The target is an RNA polymerase sigma factor 70 region 4 type 2 domain-containing protein from a marine sediment metagenome.

Target sequence: MKKNLTDKQVQAYRLVSGEFEGLSTDEAAKHMGITPQAINRLLSRAKKIYPKLFPLLTKQEVDVKALHVLGWGNEDIADKLQVSLSRISQIIGAINEKQNTVCRRPIKMLTYHIGMDSKIRRKF

Starting nanobody, numbered sequentially along the chain: QVQLVESGGGLVQAGGSLRLSCAASGYTFGILAYGWFRQAPGKEREGVAAMLVRTGITLYADSVKGRFTISRDKGKNTVYLQMDSLKPEDTATYYCAAATVDDDGEWYRHWGQGTQVTVSS

Folding the sequences together gives this model.
């Protein structure tokens, strides 16, 4: 049975992540009326449920990825965000490296074994 | 599951205006970007407009700049496409799209069902 994040875990993630507010843990804690240690505990529990959201992306990486996922061409993204086309390609590559780190540890031949398949694609 | 529901399409004469709406629901972490795409019969789907939710930064296809405006209702997960000075070449099925993070932590693009816009001479 997969567990969903609690409302507080979602709130903490949105306040700290560069995808949303990008606040420090101290600022997020002040916003939620809890301690910075409580923010860290909420994020740690969120990571156990959704490990692919971590490590967190920078604001620039998020902006580029959101438009790229949506289906916009790199030239239009580069023009609007006022960065070079080569920089957009570098950013996409860096995002792929960050997010594929967990997936690159399993060798492709291991995906043919049922137990190894569950290790490669964990469902929470 | 994320659902996108478009409305507001129809038949309009050249030079006229339409406002498309797209209501989003069923997301876990919220929508990170909205987009409007269009597809005429026999053609590939093409981007029309996009908006980053965090910053409000907008993108437009060159063919619609100055005529179309993407906007969002902050309190409702609804995005709009205001289409002014419509031309027959704007005739297409218009699709809402959203970039989201799913319950597996993966990023996805979701499509609506589409709404028809027909611009007559």
């Amino acid at each position: 049975m997969k567990k969903n994040l609690t409302d507080k875990q979602v709130q903490a993630y949105r306040l700290v992540s560069g995808e949303f507010e990008g606040l420090s843990t101290d600022e997020a804690a002040k916003h939620m009326g809890i301690t910075p240690q409580a923010i860290n505990r909420l994020l740690s529990r969120a990571k156990k449920i959704y490990p692919k959201l971590f490590p967190l992306l920078t604001k620039q990486e998020v902006d580029v990825k959101a438009l790229h996922v949506l289906g916009w061409g790199n030239e239009d993204i580069a023009d609007k965000l006022q960065v070079s086309l080569s920089r957009i390609s570098q950013i996409i590559g860096a995002i792929n490296e960050k997010q594929n780190t967990v997936c690159r540890r399993p060798i492709k031949m291991l995906t043919y074994h049922i137990g190894m398949d569950s290790k490669i694609r964990r469902k929470f | 599951q994320v659902q996108l529901v478009e409305s507001g399409g129809g038949l309009v004469q050249a030079g006229g205006s339409l406002r498309l709406s797209c209501a989003a629901s069923g997301y876990t972490f919220g929508i990170l970007a909205y987009g409007w795409f269009r597809q005429a019969p026999g053609k590939e789907r093409e981007g029309v407009a996009a908006m980053l939710v965090r910053t409000g930064i907008t993108l437009y296809a060159d063919s619609v700049k100055g005529r179309f405006t993407i906007s969002r209702d902050k309190g409702k997960n609804t995005v709009y496409l205001q289409m002014d000075s419509l031309k027959p070449e704007d005739t297409a099925t218009y699709y809402c799209a959203a970039a989201t993070v799913d319950d597996d932590g993966e990023w996805y693009r979701h499509w609506g069902q589409g709404t028809q816009v027909t611009v007559s001479s």

All structures and outcomes here are computed, and none is an experimental measurement.

The first candidate changes the starting nanobody, our initial reference, by Gly105→Arg in CDR3. It comes out far behind in the prediction. The glycine only grazes the target's Lys52 and Leu53, and with arginine no reliable binding pose emerges. The loop may need glycine's small size or flexibility, and a positive charge near Lys52 could add to the trouble.

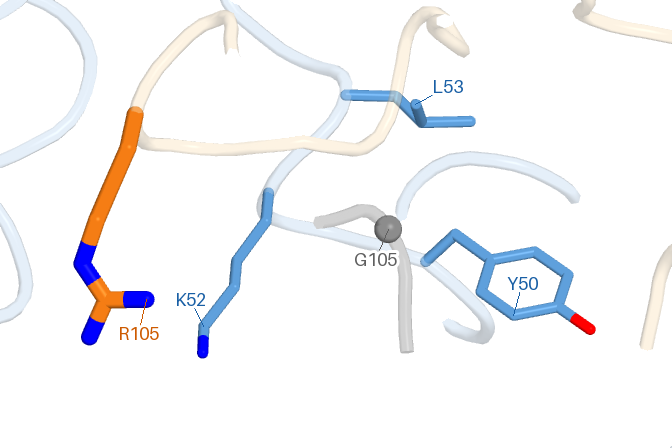
Gly105→Arg near the target's Tyr50, Lys52 and Leu53, with the old side chain gray, the new one orange and target residues blue. Throughout, dashed lines are the polar contacts of just the one model drawn; the text follows the consensus of the predictions, so the two can differ.

Combining Leu52→Gly and Ile57→Tyr in CDR2 with Gly105→Thr gives a much poorer predicted binder. In the reference, the binder's Leu52 rests against the target's Asp63 and Leu67, and Ile57 against Lys80. The candidate finds no convincing pose. Stripping away the leucine side chain is a plausible cause, but any of the changes could contribute.

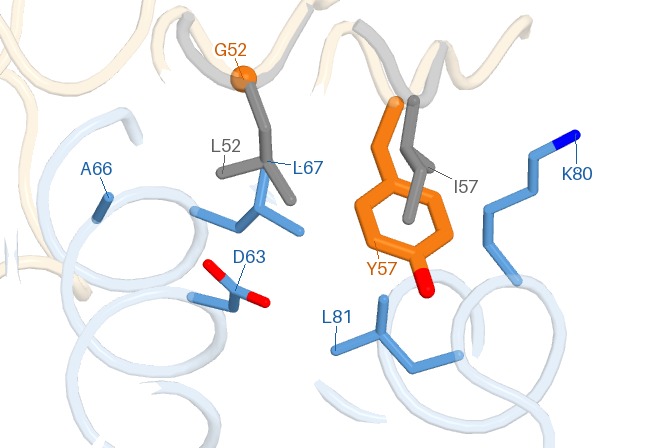
Leu52→Gly and Ile57→Tyr with the target's Asp63, Leu67 and Lys80.

With Leu52→Asn, Thr55→Leu and Glu106→Asp, the design ranks lower. It binds in a different modelled pose, where the new Leu55 meets the target's Leu67 but Asn52 makes only glancing contacts. The shorter Asp106 lacks the salt bridge that Glu106 forms with the target's Lys52.

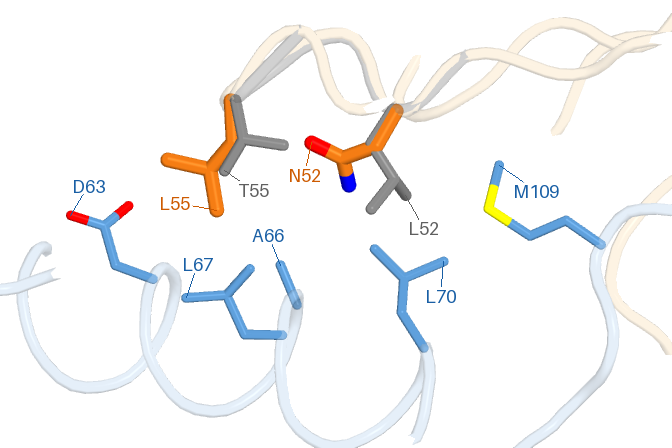
Leu52→Asn and Thr55→Leu with the target's Ala66, Leu67 and Leu70.

Leu52→Asn alone falls far behind in the prediction, leaving no dependable pose. Asparagine is close to leucine in size but polar, which suggests that the helical surface around the target's Leu67 needs a hydrophobic partner.

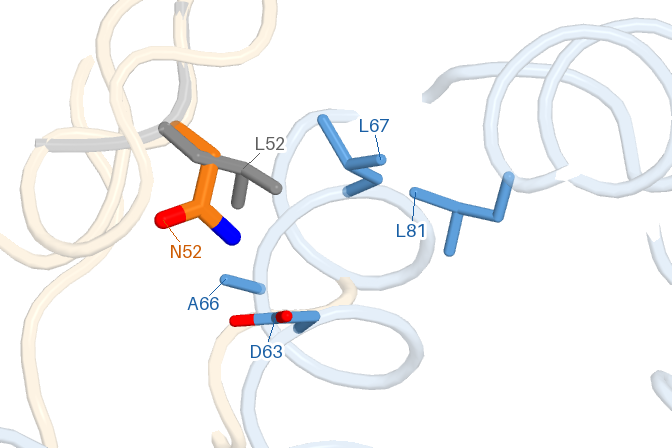
Leu52→Asn near the target's Asp63, Ala66 and Leu67.

Leu59→Arg, also in CDR2, ranks much lower. The leucine lies against the target's Leu67, Trp72 and Lys80, whereas the arginine candidate cannot be placed with confidence. A positive charge probably suits neither this greasy patch nor the neighboring lysine.

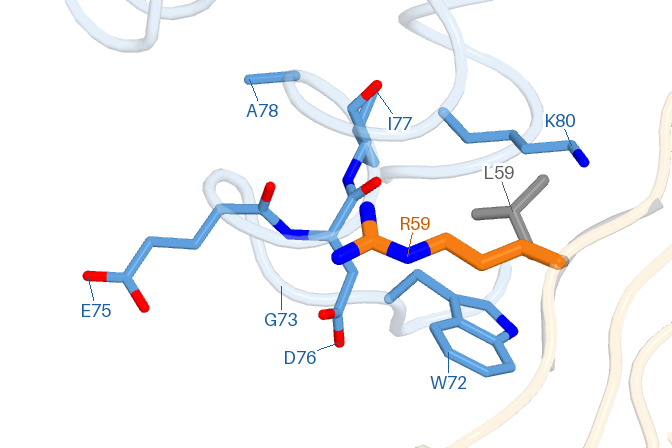
Leu59→Arg near the target's Trp72, Asp76 and Lys80.

The next candidate carries Phe29→Trp in CDR1 with Asp102→His and Asp104→Glu in CDR3, and is a poorer predicted binder. Its pose differs from the reference's. Trp29 keeps the phenylalanine's contacts with the target's Leu5, Val10, Tyr13 and Leu53, but loses Phe20 and a backbone hydrogen bond to Arg14. His102 gains a hydrogen bond to the backbone of the target's Lys52, evidently without making up for the rearrangement.

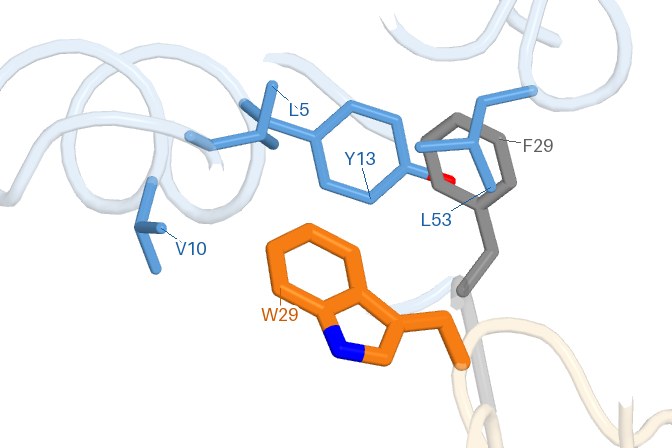
Phe29→Trp with the target's Leu5, Val10, Tyr13 and Leu53.

Leu52→Asp comes out behind in the prediction. The nanobody adopts another pose, with the aspartate merely brushing the target's Ala66, Leu67 and Leu70. As with asparagine, lost hydrophobic packing is the likely cost, and the target's Asp63 may also repel the new charge.

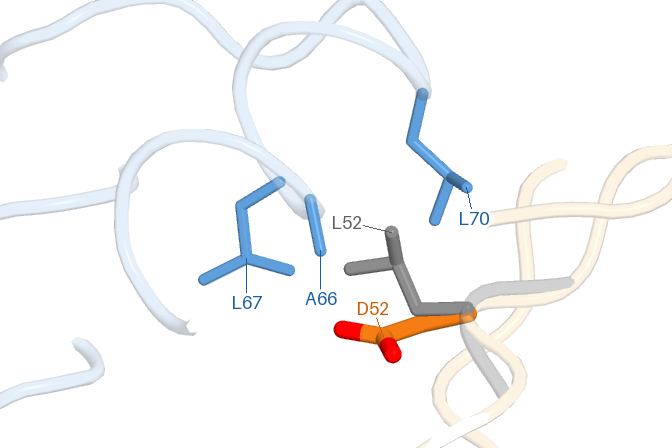
Leu52→Asp with the target's Ala66, Leu67 and Leu70.

Together, Leu52→Asp, Thr55→Ser and Gly105→Pro rank far lower, and no credible pose remains. The binder's Thr55 and Gly105 have little contact to lose, but proline constrains the backbone and may compound the harm already seen with Asp52.

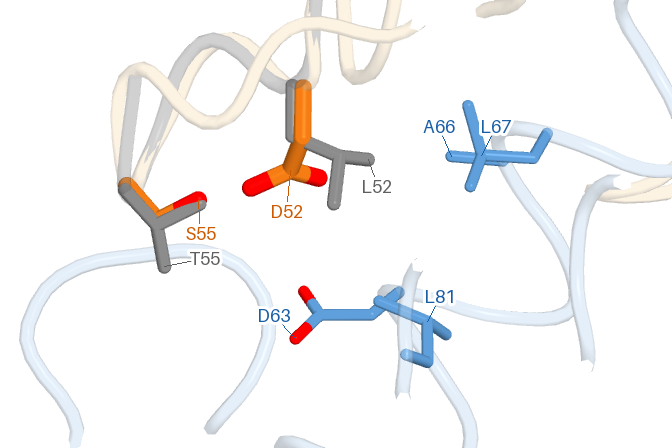
Leu52→Asp and Thr55→Ser near the target's Asp63 and Leu67.

Ala33→Asp in CDR1 makes a much poorer predicted binder. The alanine sits against the target's Ala66, and the aspartate version has no trustworthy pose. Such a close, nonpolar contact probably has neither room nor a bonding partner for a carboxylate.

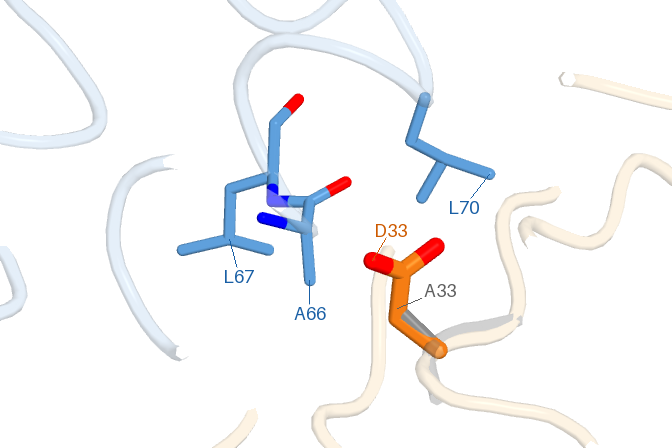
Ala33→Asp near the target's Ala66, Leu67 and Leu70.

A candidate with Leu52→Asn, Glu106→Asp and Trp107→Phe lands far behind in the prediction, without a settled pose. The reference's Trp107 covers the target's Glu19, Val62, Lys65, Ala66 and Val69. Because Asn52 alone is equally disruptive, this result says little about the other changes.

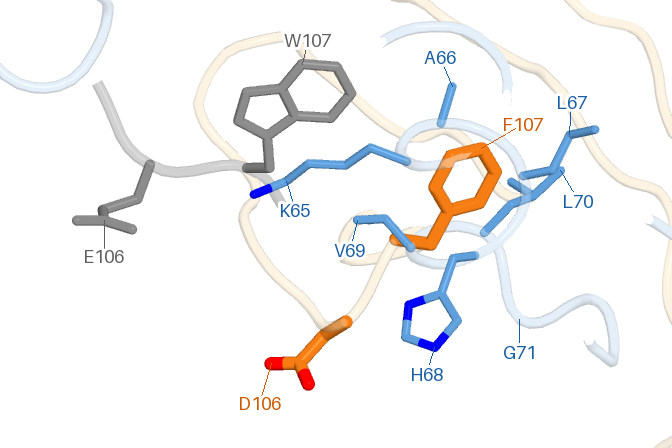
Glu106→Asp and Trp107→Phe near the target's Lys65, Ala66 and Val69.

Val101→Ile in CDR3 comes out ahead in the prediction. Valine only skims the target's Leu53, while isoleucine, in a shifted pose, packs against Glu19 in a target loop. The extra methyl group may help CDR3 settle against the surface. This candidate becomes the reference.

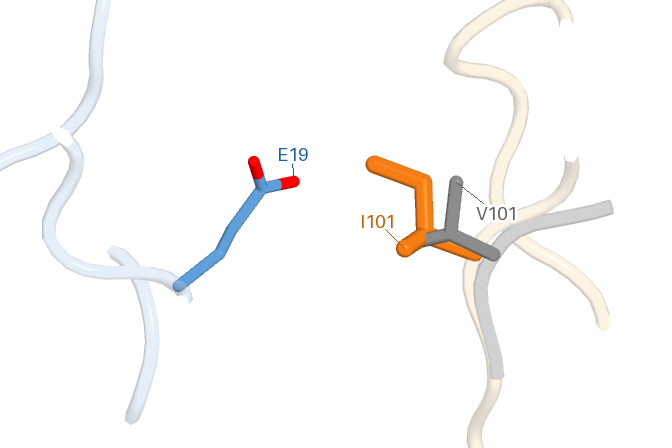
Val101→Ile with the target's Glu19.

Reverting with Ile101→Val while adding Tyr108→Ile and Arg109→Asp ranks lower. Arg109 lies along the target's Val69 and Leu70, and the short aspartate gives up that packing. The pose shifts, and the binder's Ala33 loses contact with Leu70. Val101 still reaches Glu19 here, so the clearest loss is at position 109, although it is not tested alone.

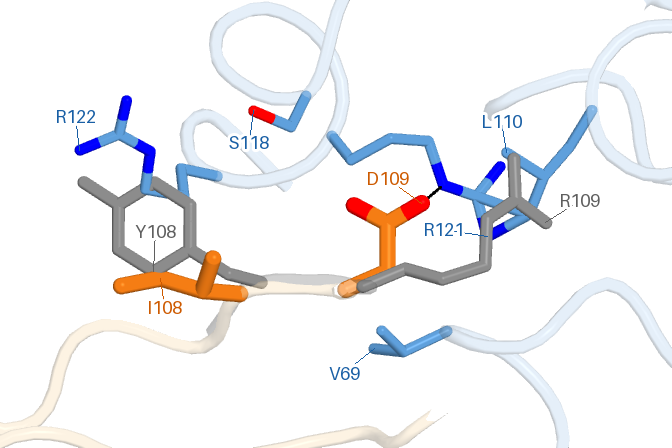
Tyr108→Ile and Arg109→Asp with the target's Val69, Leu110 and Ser118.

Gly30→Arg, Trp107→Phe and Tyr108→Glu yield a better predicted binder. In CDR1, where glycine has no lasting contact, Arg30 packs against the target's Glu19 and Phe20 and forms a salt bridge with Glu19. Phe107 keeps the tryptophan's contacts along the helix from Val62 to Val69 and adds Leu57, while Glu108, like the tyrosine, hardly meets Val69.

As the pose shifts, the binder's Leu32 gains the target's Val62 and Ala66, and Ile57 gains Lys80, though Ala99 loses Val69. The salt bridge and the smaller ring are both plausible contributors, but their effects cannot be separated. All three changes join Ile101 in the new reference.

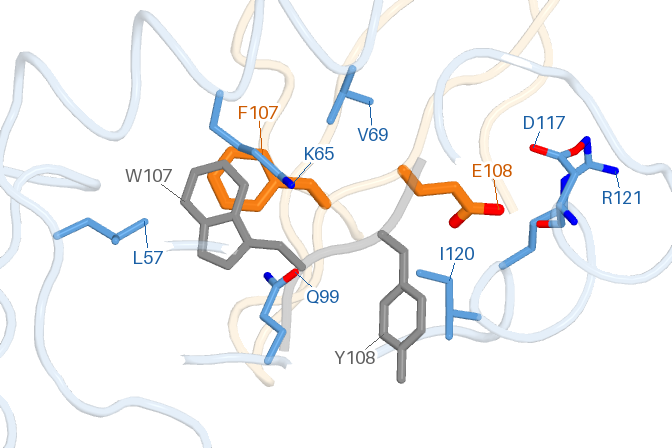
Trp107→Phe and Tyr108→Glu with the target's Leu57, Lys65 and Val69.

The CDR3 changes Asp103→Asn, Asp104→Glu and Phe107→Leu put the design behind in the prediction. In the reference, both aspartates hydrogen-bond to the target's Tyr50, Asp103 through a backbone contact, and Asp104 forms a salt bridge with Lys52. The shifted candidate trades these for contacts with the target's Arg104, Arg105 and Leu110. Leu107 retains only Lys65 and Val69, so reduced packing may also count against it.

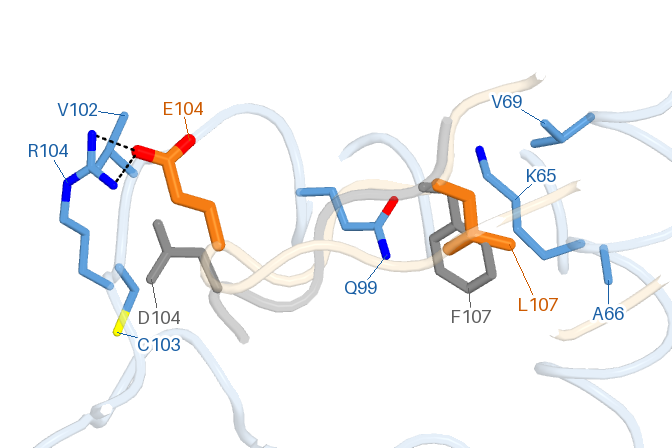
Asp104→Glu and Phe107→Leu with the target's Lys65, Val69 and Arg104.

With Leu52→Asn, Phe107→Trp and Glu108→Trp, the candidate ranks far lower. In a different pose, Trp107 holds only the target's Val69, and Trp108 meets Leu70 and Leu110. Asn52 hydrogen-bonds to the backbone of the target's Ala66 but leaves Asp63 and Leu67, consistent with the earlier cost of replacing this leucine.

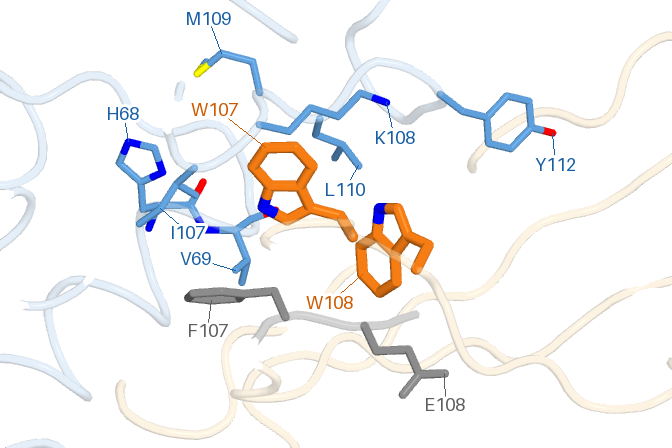
Phe107→Trp and Glu108→Trp with the target's Val69 and Leu110.

Tyr27→Arg, Phe29→Met and Arg54→Gln rank about level with the reference, which stays. Binder positions 27 and 29 have no lasting contact before or after, Phe29 having left the interface as the design evolved. Gln54 replaces a salt bridge to the target's Asp63 with hydrogen bonds to Asp63 and the Gly18 backbone. It also removes a positive charge near the target's Lys59, so gains and losses may cancel.

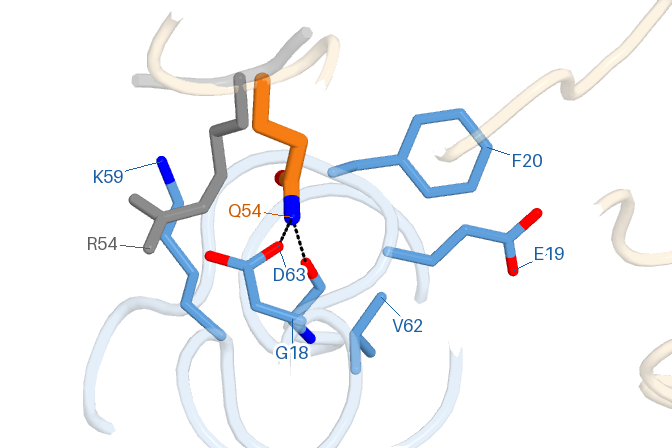
Arg54→Gln with the target's Gly18, Lys59 and Asp63.

Thr28→Ile, Thr55→Ile and Asp102→His produce a poorer predicted binder. None of these positions makes more than a faint contact before or after, so their own contacts do not explain the result. The effect may be indirect: the pose shifts, and the binder's Asp103 and Asp104 lose their hydrogen bonds to the target's Tyr50.

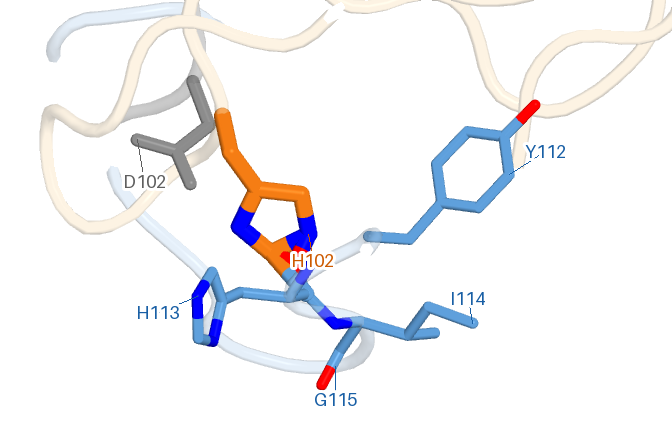
Asp102→His with the target's Tyr112, His113 and Ile114.

Phe29→Lys, Leu59→Ile and Phe107→Met leave the predicted ranking essentially unchanged, and are not kept. Lys29 stays off the interface, and Ile59 preserves the contacts with the target's Leu67, Trp72 and Lys80. Met107 covers the same helical patch as phenylalanine but misses Leu57. The binder's Leu32 loses Val62, and Ile57 and Thr58 lose Lys80, with no clear net penalty.

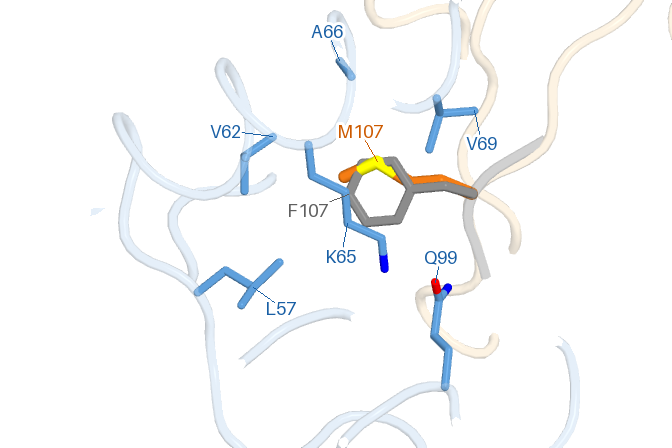
Phe107→Met with the target's Leu57, Val62, Lys65, Ala66 and Val69.

The best design overall carries Gly30→Arg, Val101→Ile, Trp107→Phe and Tyr108→Glu. It ranks far above the starting nanobody and has a confidently predicted interface.

Final sequence: QVQLVESGGGLVQAGGSLRLSCAASGYTFRILAYGWFRQAPGKEREGVAAMLVRTGITLYADSVKGRFTISRDKGKNTVYLQMDSLKPEDTATYYCAAATIDDDGEFERHWGQGTQVTVSS

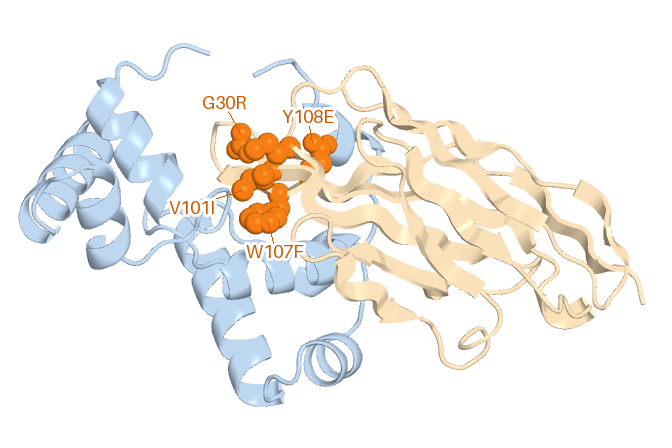
The final complex, with the target pale blue, the binder pale orange and the side chains that differ from the start as orange spheres.

For this target, the predictions favor hydrophobic coverage of the helix from Val62 to Leu70 and the adjacent Trp72. On the binder, that means leucine at 52, leucine or isoleucine at 59, a small residue such as alanine at 33, and a large nonpolar side chain at 107, where phenylalanine serves and methionine appears tolerated. The binder's Leu32, Phe37, Ala50 and Ala99 complete this surface, while Arg109 packs against the target's Val69 and Leu70 and hydrogen-bonds to their backbone.

Around that core, the predictions favor isoleucine at binder position 101 against the target's Glu19. The best design also pairs Arg30 with Glu19, and Asp104 with Tyr50 and Lys52, though neither pairing is tested alone. Position 54 appears to accept arginine or glutamine as a partner for the target's Asp63, and positions 27 and 29 look permissive in the final pose.

The predictions argue against polar or charged replacements for the binder's Leu52, arginine at 59, aspartate at 33 and replacing Gly105. Changes that reposition the nanobody at the expense of its hydrophobic core tend to rank lower, even when they form new hydrogen bonds or salt bridges.